Minibinder variants against an Actinomycetes polyketide cyclase family protein

The target was a polyketide cyclase/dehydrase/lipid transport protein from Actinomycetes, possibly a single domain of it.

Target sequence: MPRFDVRARSSAPPPTIQRLLIDVTTWPNWQSFDSVEAIPSADNAWALRKRRVRTDIEIVDIVAYRGIGYTALRLVGMREYRADISLTPHPTEGTDIRWQATFTPKLAVLGQFWEWYLSRSMRRVVHSLARYAEL

The site was a largely hydrophobic patch formed by an aromatic-rich helix and neighbouring loops. The binder was a helical miniprotein of 66 residues.

Starting binder: SNDEEAKRALKIIIRALISGRSEEAARLLRQLRERLQGRVSPFVAEVMNFVATAIREAQRARRAAQ

Co-folded model of the target and the binder:
Amino acid sequence: MPRFDVRARSSAPPPTIQRLLIDVTTWPNWQSFDSVEAIPSADNAWALRKRRVRTDIEIVDIVAYRGIGYTALRLVGMREYRADISLTPHPTEGTDIRWQATFTPKLAVLGQFWEWYLSRSMRRVVHSLARYAEL
Amino acid sequence: SNDEEAKRALKIIIRALISGRSEEAARLLRQLRERLQGRVSPFVAEVMNFVATAIREAQRARRAAQ
Repeated sequence: MPRFDVRARSSAPPPTIQRLLIDVTTWPNWQSFDSVEAIPSADNAWALRKRRVRTDIEIVDIVAYRGIGYTALRLVGMREYRADISLTPHPTEGTDIRWQATFTPKLAVLGQFWEWYLSRSMRRVVHSLARYAEL
Repeated sequence: SNDEEAKRALKIIIRALISGRSEEAARLLRQLRERLQGRVSPFVAEVMNFVATAIREAQRARRAAQ
């Protein structure tokens, strides 16, 4: 099954990072999205835009100071997508961030492309989150 | 069908891209687009456009590293 699993370490404590994850309006500040809007027809769903591409997500799990789970309601080229972001307190200080997902491309032949592309993209994203949380 | 031809070509293009040969991937995608002239399903067209975007990102990243 196609997937990615990326990690970064931040000096910020888990609650600081959790607030950034839960408040999807902050995501354009540490990801390459241009804008974000709440989707009124769902409880915790958000439309994220980059140029002409729209991605819709729904946060489906929140574990206090330990991370979130979200699904994609709309993601180009995907039939299914589930991601889980885990925040583990580091023994001395800070947080180990693990961002992992599984997904089903609409075209199964493109599974390797999607793994490659998302692994590269999300590696940059998780490091950006780690650094942004320290500001 | 044109969709099946596009899928076969995209596998080759993607292998080139993943291997770091972004200019070869770009050339192959241009050739594919010229050959098919947009006569593919809307879904395949969307995928081709996304792959084109990924190729441009890879080309920019390579130039920035020089």

Initially, binder helix 1 lay against target Leu107, Val109, Leu110, Gln112, Phe113 and Trp116. Helix 3 shared part of that surface and also reached target Val76, Lys106, Trp114 and Tyr117. All structures and binding effects were computed, not measured. Each variant was made from, and compared with, the best design so far, called the template.

1. Glutamine in place of Glu46 was predicted to be neutral for binding. The helix 3 glutamate had rested against target Val76, which glutamine only grazed. The negative charge therefore seemed dispensable when side-chain size was preserved. The template was kept.

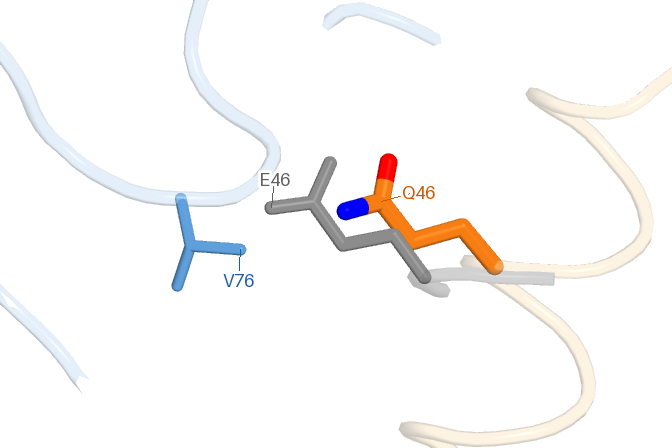
Glutamine (orange) in place of binder Glu46 (gray), with target Val76 (blue). Throughout, dashed lines are the polar contacts of just the one model drawn; only those that persist from model to model count as bonds in the text.

2. Incorporating methionine in place of Phe50 and histidine in place of Glu57 reduced predicted affinity. On helix 3, Phe50 had nestled among target Val76, Phe113, Trp114 and Tyr117, while Glu57 hydrogen-bonded to that tyrosine. The variant could not be placed reliably on the target, and neither mutation could be blamed alone. Both were dropped.

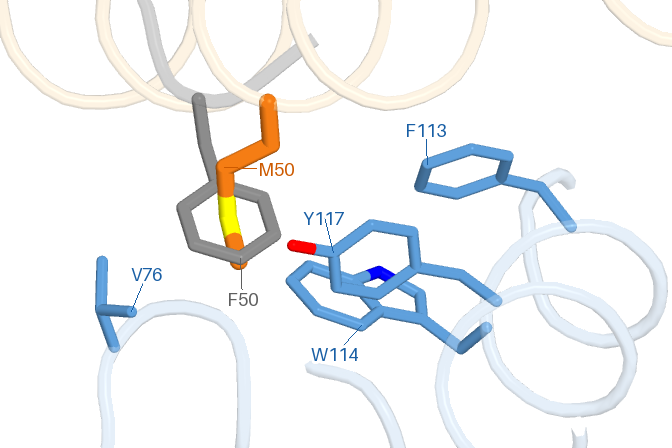
Methionine in place of binder Phe50, with target Val76, Phe113, Trp114 and Tyr117.

3. All told, the variant with leucine in place of Phe43 was modelled to bind far more strongly. Both side chains reached from helix 3 to target Lys106 and Leu107, so the contacts did not explain the gain. A smaller, branched hydrophobe may have fitted this loop better than a flat ring. This variant became the template.

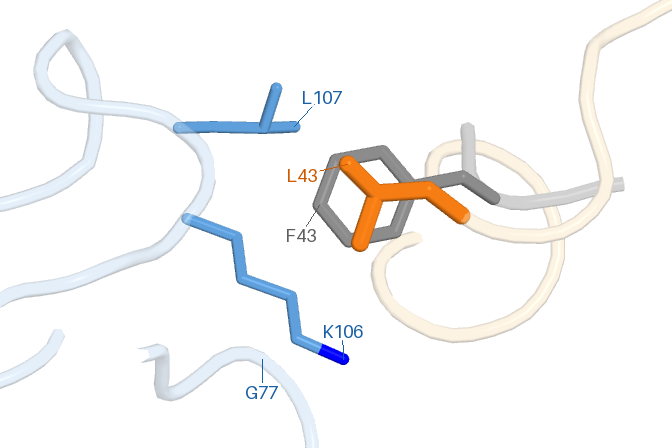
Leucine in place of binder Phe43, with target Gly77, Lys106 and Leu107.

4. Serine in place of Ile18 was computed to be highly unfavorable for binding. The helix 1 isoleucine had covered target Gln112 and Trp116, whereas serine met only the tryptophan. Binder Ala54 also lost target Phe113, and binder Arg60 approached the similarly charged target Lys50. A small polar residue probably buried too little of the target helix, and Ile18 stayed.

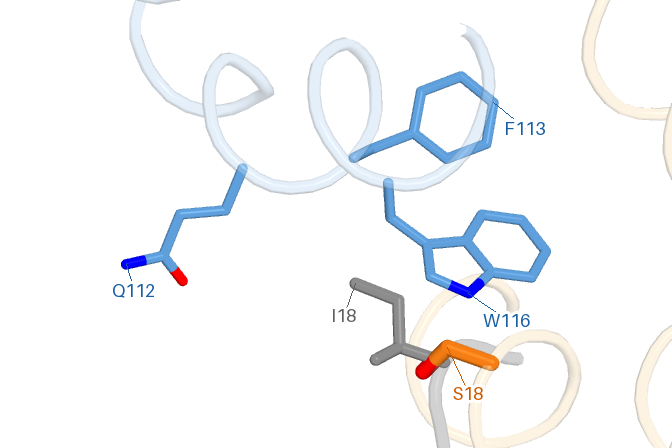
Serine in place of binder Ile18, with target Gln112, Phe113 and Trp116.

5. Incorporating tyrosine in place of Ile18 and leucine in place of Phe50 sharply reduced predicted affinity. No dependable model of the complex emerged. Added bulk beside target Trp116 or removal of the ring facing target Phe113 and Trp114 could have been responsible. The pair was discarded.

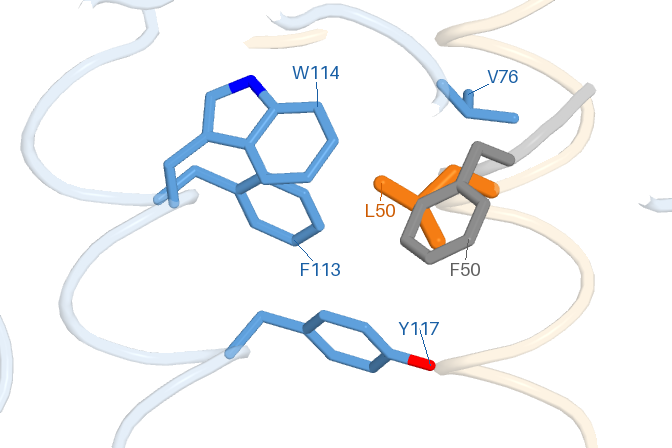
Leucine in place of binder Phe50, with target Val76, Phe113, Trp114 and Tyr117.

6. Overall, the variant with glycine in place of Ala54 and glutamine in place of Arg62 was predicted to bind more strongly. On helix 3, Ala54 had pressed against target Phe113 and Tyr117, while glycine only skimmed these and Trp116. Position 62 had no consistent target contact in either form. Binder Ile14 gained target Val109 and binder Leu17 gained target Phe113, although binder Val47 lost target Leu107. Removing the methyl group may have let the target's rings settle closer, but neither mutation was tested alone. Both entered the template.

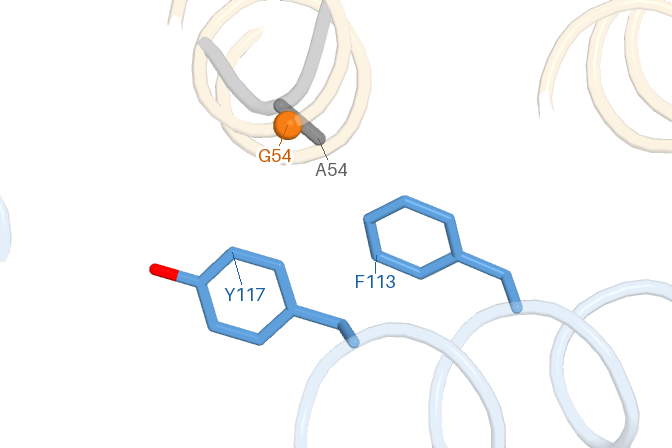
Glycine in place of binder Ala54, with target Phe113 and Tyr117.

7. Tryptophan in place of Glu57 was very unfavorable for modelled binding. In the template, the glutamate formed salt bridges with target Lys50 and Arg124 and both touched and hydrogen-bonded to Tyr117. Tryptophan spread across target Trp116, Tyr117, Arg120, Ser121 and Arg124 without those polar bonds. Broader contact apparently could not replace a carboxylate at this positively charged edge, and Glu57 was retained.

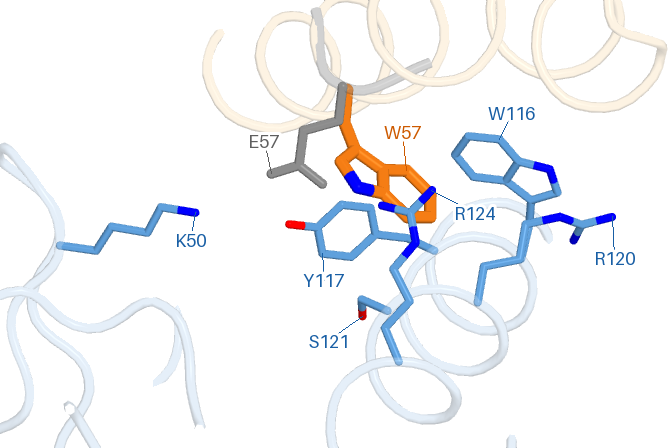
Tryptophan in place of binder Glu57, with target Lys50, Trp116, Tyr117, Arg120, Ser121 and Arg124.

8. Incorporating tyrosine in place of Lys7 lowered computed affinity. The helix 1 lysine had lain along target Leu107, but tyrosine met Val109 instead. Binder Ile14, Leu43 and Phe50 lost target Val109, Lys106 and Tyr117, respectively, suggesting that the ring nudged both helices out of position. The template stood.

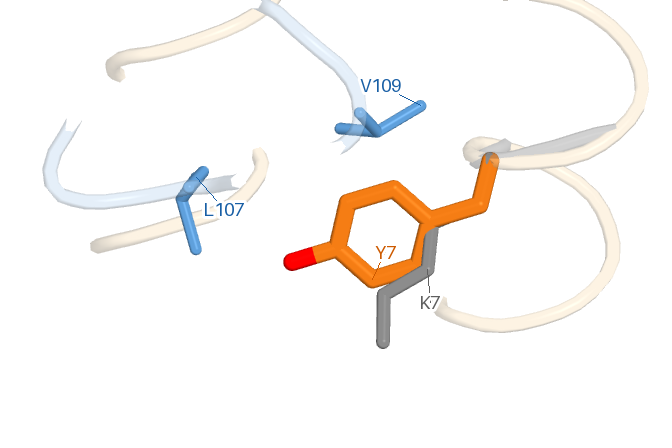
Tyrosine in place of binder Lys7, with the old binder overlaid on the new pose beside target Leu107 and Val109.

9. All told, the variant with leucine in place of Ile18 and asparagine in place of Leu43 was expected to bind far more weakly. Leu18 preserved the contacts with target Gln112 and Trp116, whereas Asn43 lost target Leu107 and hardly reached Lys106. This made the polar residue at position 43 the likelier cause, though the effects were not separated. Neither mutation was kept.

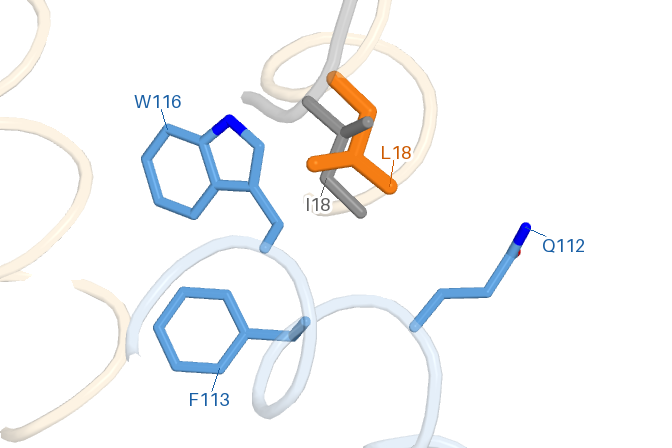
Leucine in place of binder Ile18, with target Gln112, Phe113 and Trp116.

10. Serine in place of Leu10 was predicted to be unfavorable for binding. This helix 1 leucine had only brushed target Val109, and serine made no lasting contact. Yet binder Ile14 lost target Val109 and binder Phe50 lost target Tyr117. Leu10 probably supported the interface residues around it, and it was retained.

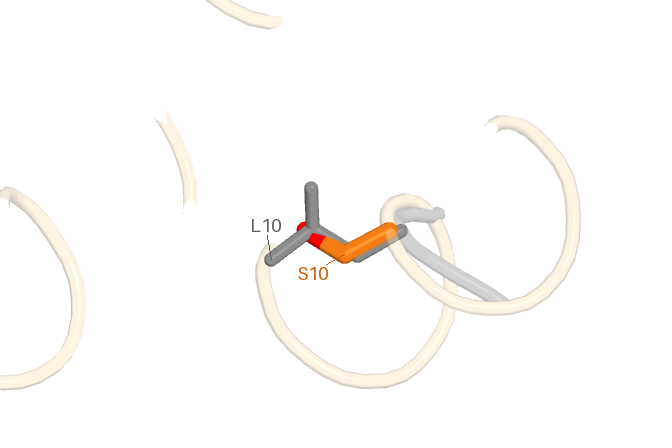
Serine in place of binder Leu10, with the old binder overlaid on the new pose and no target residue near enough to draw.

11. Incorporating threonine in place of Ile18 reduced modelled affinity. Threonine stayed against target Trp116 and hydrogen-bonded to target Gln112, which binder Ile14 now also touched. The new bond apparently did not repay the loss of hydrophobic surface, so the template was unchanged.

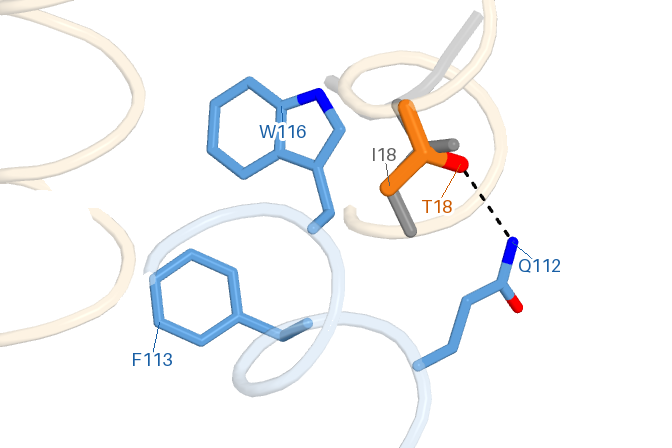
Threonine in place of binder Ile18, with target Gln112, Phe113 and Trp116.

12. The variant with alanine in place of Glu46 was computed to bind much more weakly. Alanine scarcely reached target Val76. Binder Ile14 also lost target Val109, and target Tyr117 lost both its contact with binder Phe50 and its hydrogen bond to binder Glu57. Given the earlier tolerance of glutamine, length seemed to matter more than charge here. Glu46 remained.

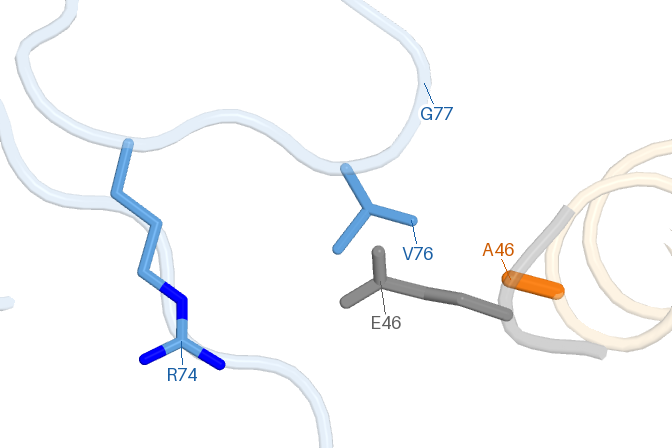
Alanine in place of binder Glu46, with target Arg74, Val76 and Gly77.

13. Glycine in place of Val47 was highly favorable for predicted binding. The helix 3 valine had sat against target Leu110, while glycine lightly touched it and Leu107. Binder Ile14 traded target Val109 for Leu110 and Gln112, and binder Phe50 gained target Gly77. Meanwhile, binder Ile18 lost target Gln112 and binder Glu46 lost target Val76. Removing the branched side chain plausibly made room for the target loop and let the binder reseat. This variant became the template.

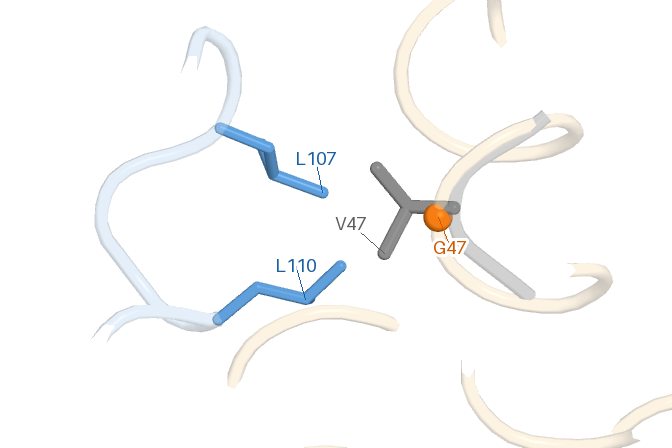
Glycine in place of binder Val47, with the old binder overlaid on the new pose beside target Leu107 and Leu110.

14. Incorporating phenylalanine in place of Ile18 lowered expected affinity. The ring kept target Trp116 and added Gln112, while binder Glu46 regained target Val76. However, binder Ile14 lost target Leu110 and Gln112, and binder Phe50 exchanged target Val76 for Tyr117. The extra bulk may have disturbed the new seating, and the mutation was dropped.

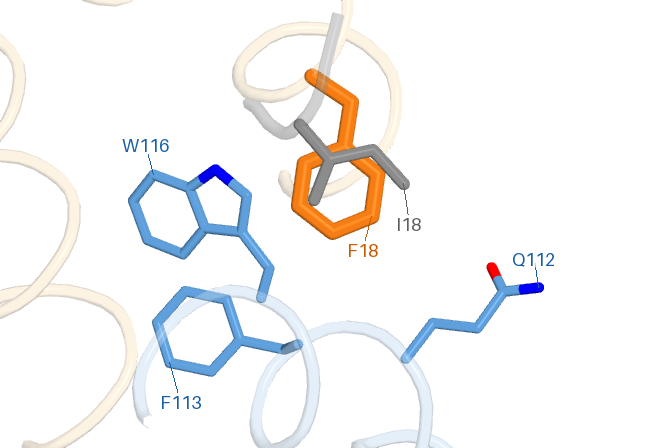
Phenylalanine in place of binder Ile18, with target Gln112, Phe113 and Trp116.

15. All told, the variant with tyrosine in place of Arg15 was predicted to bind about as strongly as the template. The helix 1 arginine had just grazed target Gln112, and tyrosine found no stable partner. Binder Ile18 regained that glutamine without evident benefit. Arg15 was kept.

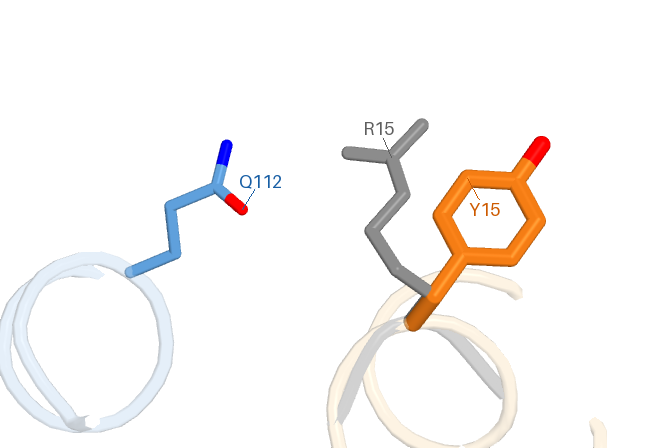
Tyrosine in place of binder Arg15, with target Gln112.

16. Tyrosine in place of Leu17 was strongly unfavorable for computed binding. Both residues reached from helix 1 to target Phe113 and Trp116. Although binder Ile18 gained target Gln112, binder Phe50 lost target Leu110 and binder Ala58 lost target Trp116. The larger ring may have wedged helix 3 away from the site. Leu17 stayed.

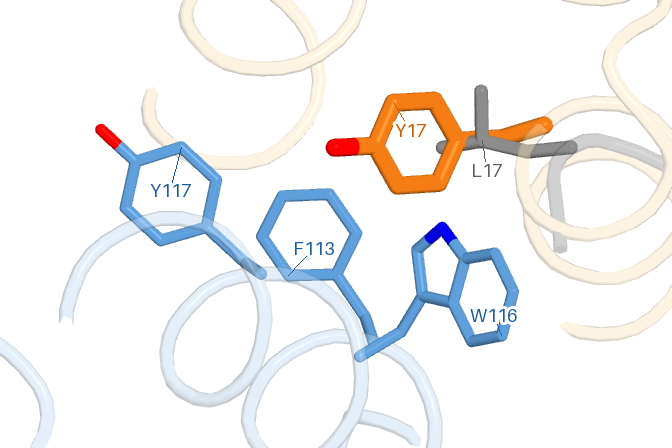
Tyrosine in place of binder Leu17, with target Phe113, Trp116 and Tyr117.

17. Incorporating proline in place of Leu10 reduced predicted affinity. The leucine's faint contacts with target Val109 and Leu110 disappeared, and binder Phe50 and Val51 both lost target Leu110, though binder Ile18 gained target Gln112. As with serine, hydrophobic support was probably removed, and proline may also have distorted helix 1. The template was kept.

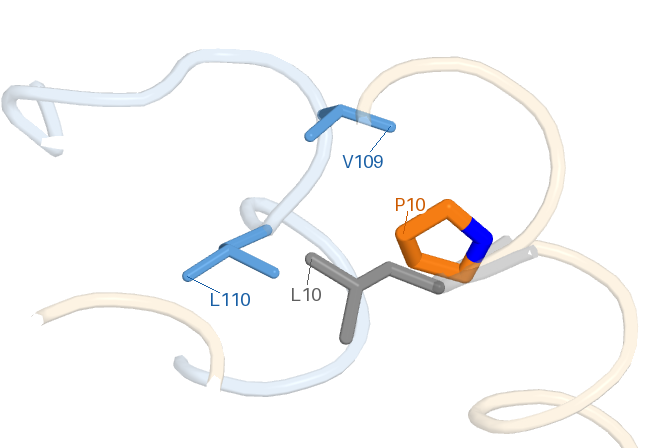
Proline in place of binder Leu10, with target Val109 and Leu110.

18. The variant with lysine in place of Arg15 was modelled to bind much like the template. Lysine preserved the charge but gave up the marginal contact with target Gln112. Like the tyrosine variant, it suggested that this position contributed little, and it was not carried forward.

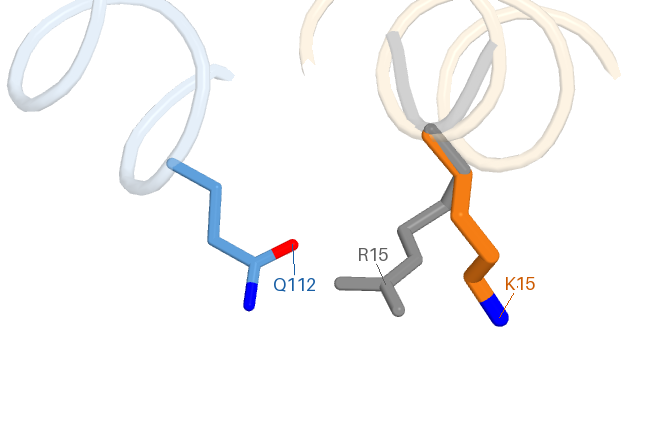
Lysine in place of binder Arg15, with target Gln112.

The best design was variant 13, which was predicted to bind far more strongly than the start, with a confidently modelled interface. It carried leucine in place of Phe43, glycine in place of both Val47 and Ala54, and glutamine in place of Arg62.

Final binder: SNDEEAKRALKIIIRALISGRSEEAARLLRQLRERLQGRVSPLVAEGMNFVATGIREAQRAQRAAQ

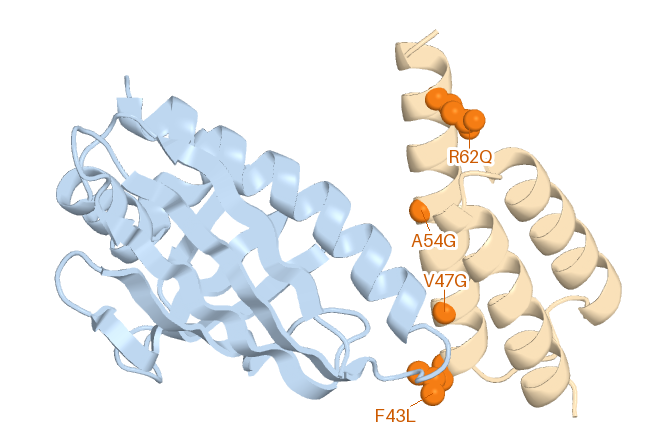
The final complex, with the target pale blue, the binder pale orange and side chains differing from the start as orange spheres.

The predictions favored a binder with medium-sized aliphatic residues on helix 1: Ile14, Leu17 and Ile18 together covered target Leu110, Gln112, Phe113 and Trp116, with binder Lys11 against target Val109 and binder Leu10 as likely support. On helix 3, they favored Leu43 against target Lys106 and Leu107, and a carboxylate at position 57 beside target Tyr117. Binder Phe50, never mutated alone, bridged the target's loops and aromatic helix, with further hydrophobic contact from binder Val51 and Ala58. Glycine was preferred at binder position 47 and possibly 54, while position 46 appeared to need a long side chain, at least before Gly47 was introduced. Position 15 tolerated both replacements tried. The changes to avoid in the binder were aromatic rings at positions 7, 17, 18, 43 and 57, small polar residues at 18 and probably 43, alanine at 46, and serine or proline at 10.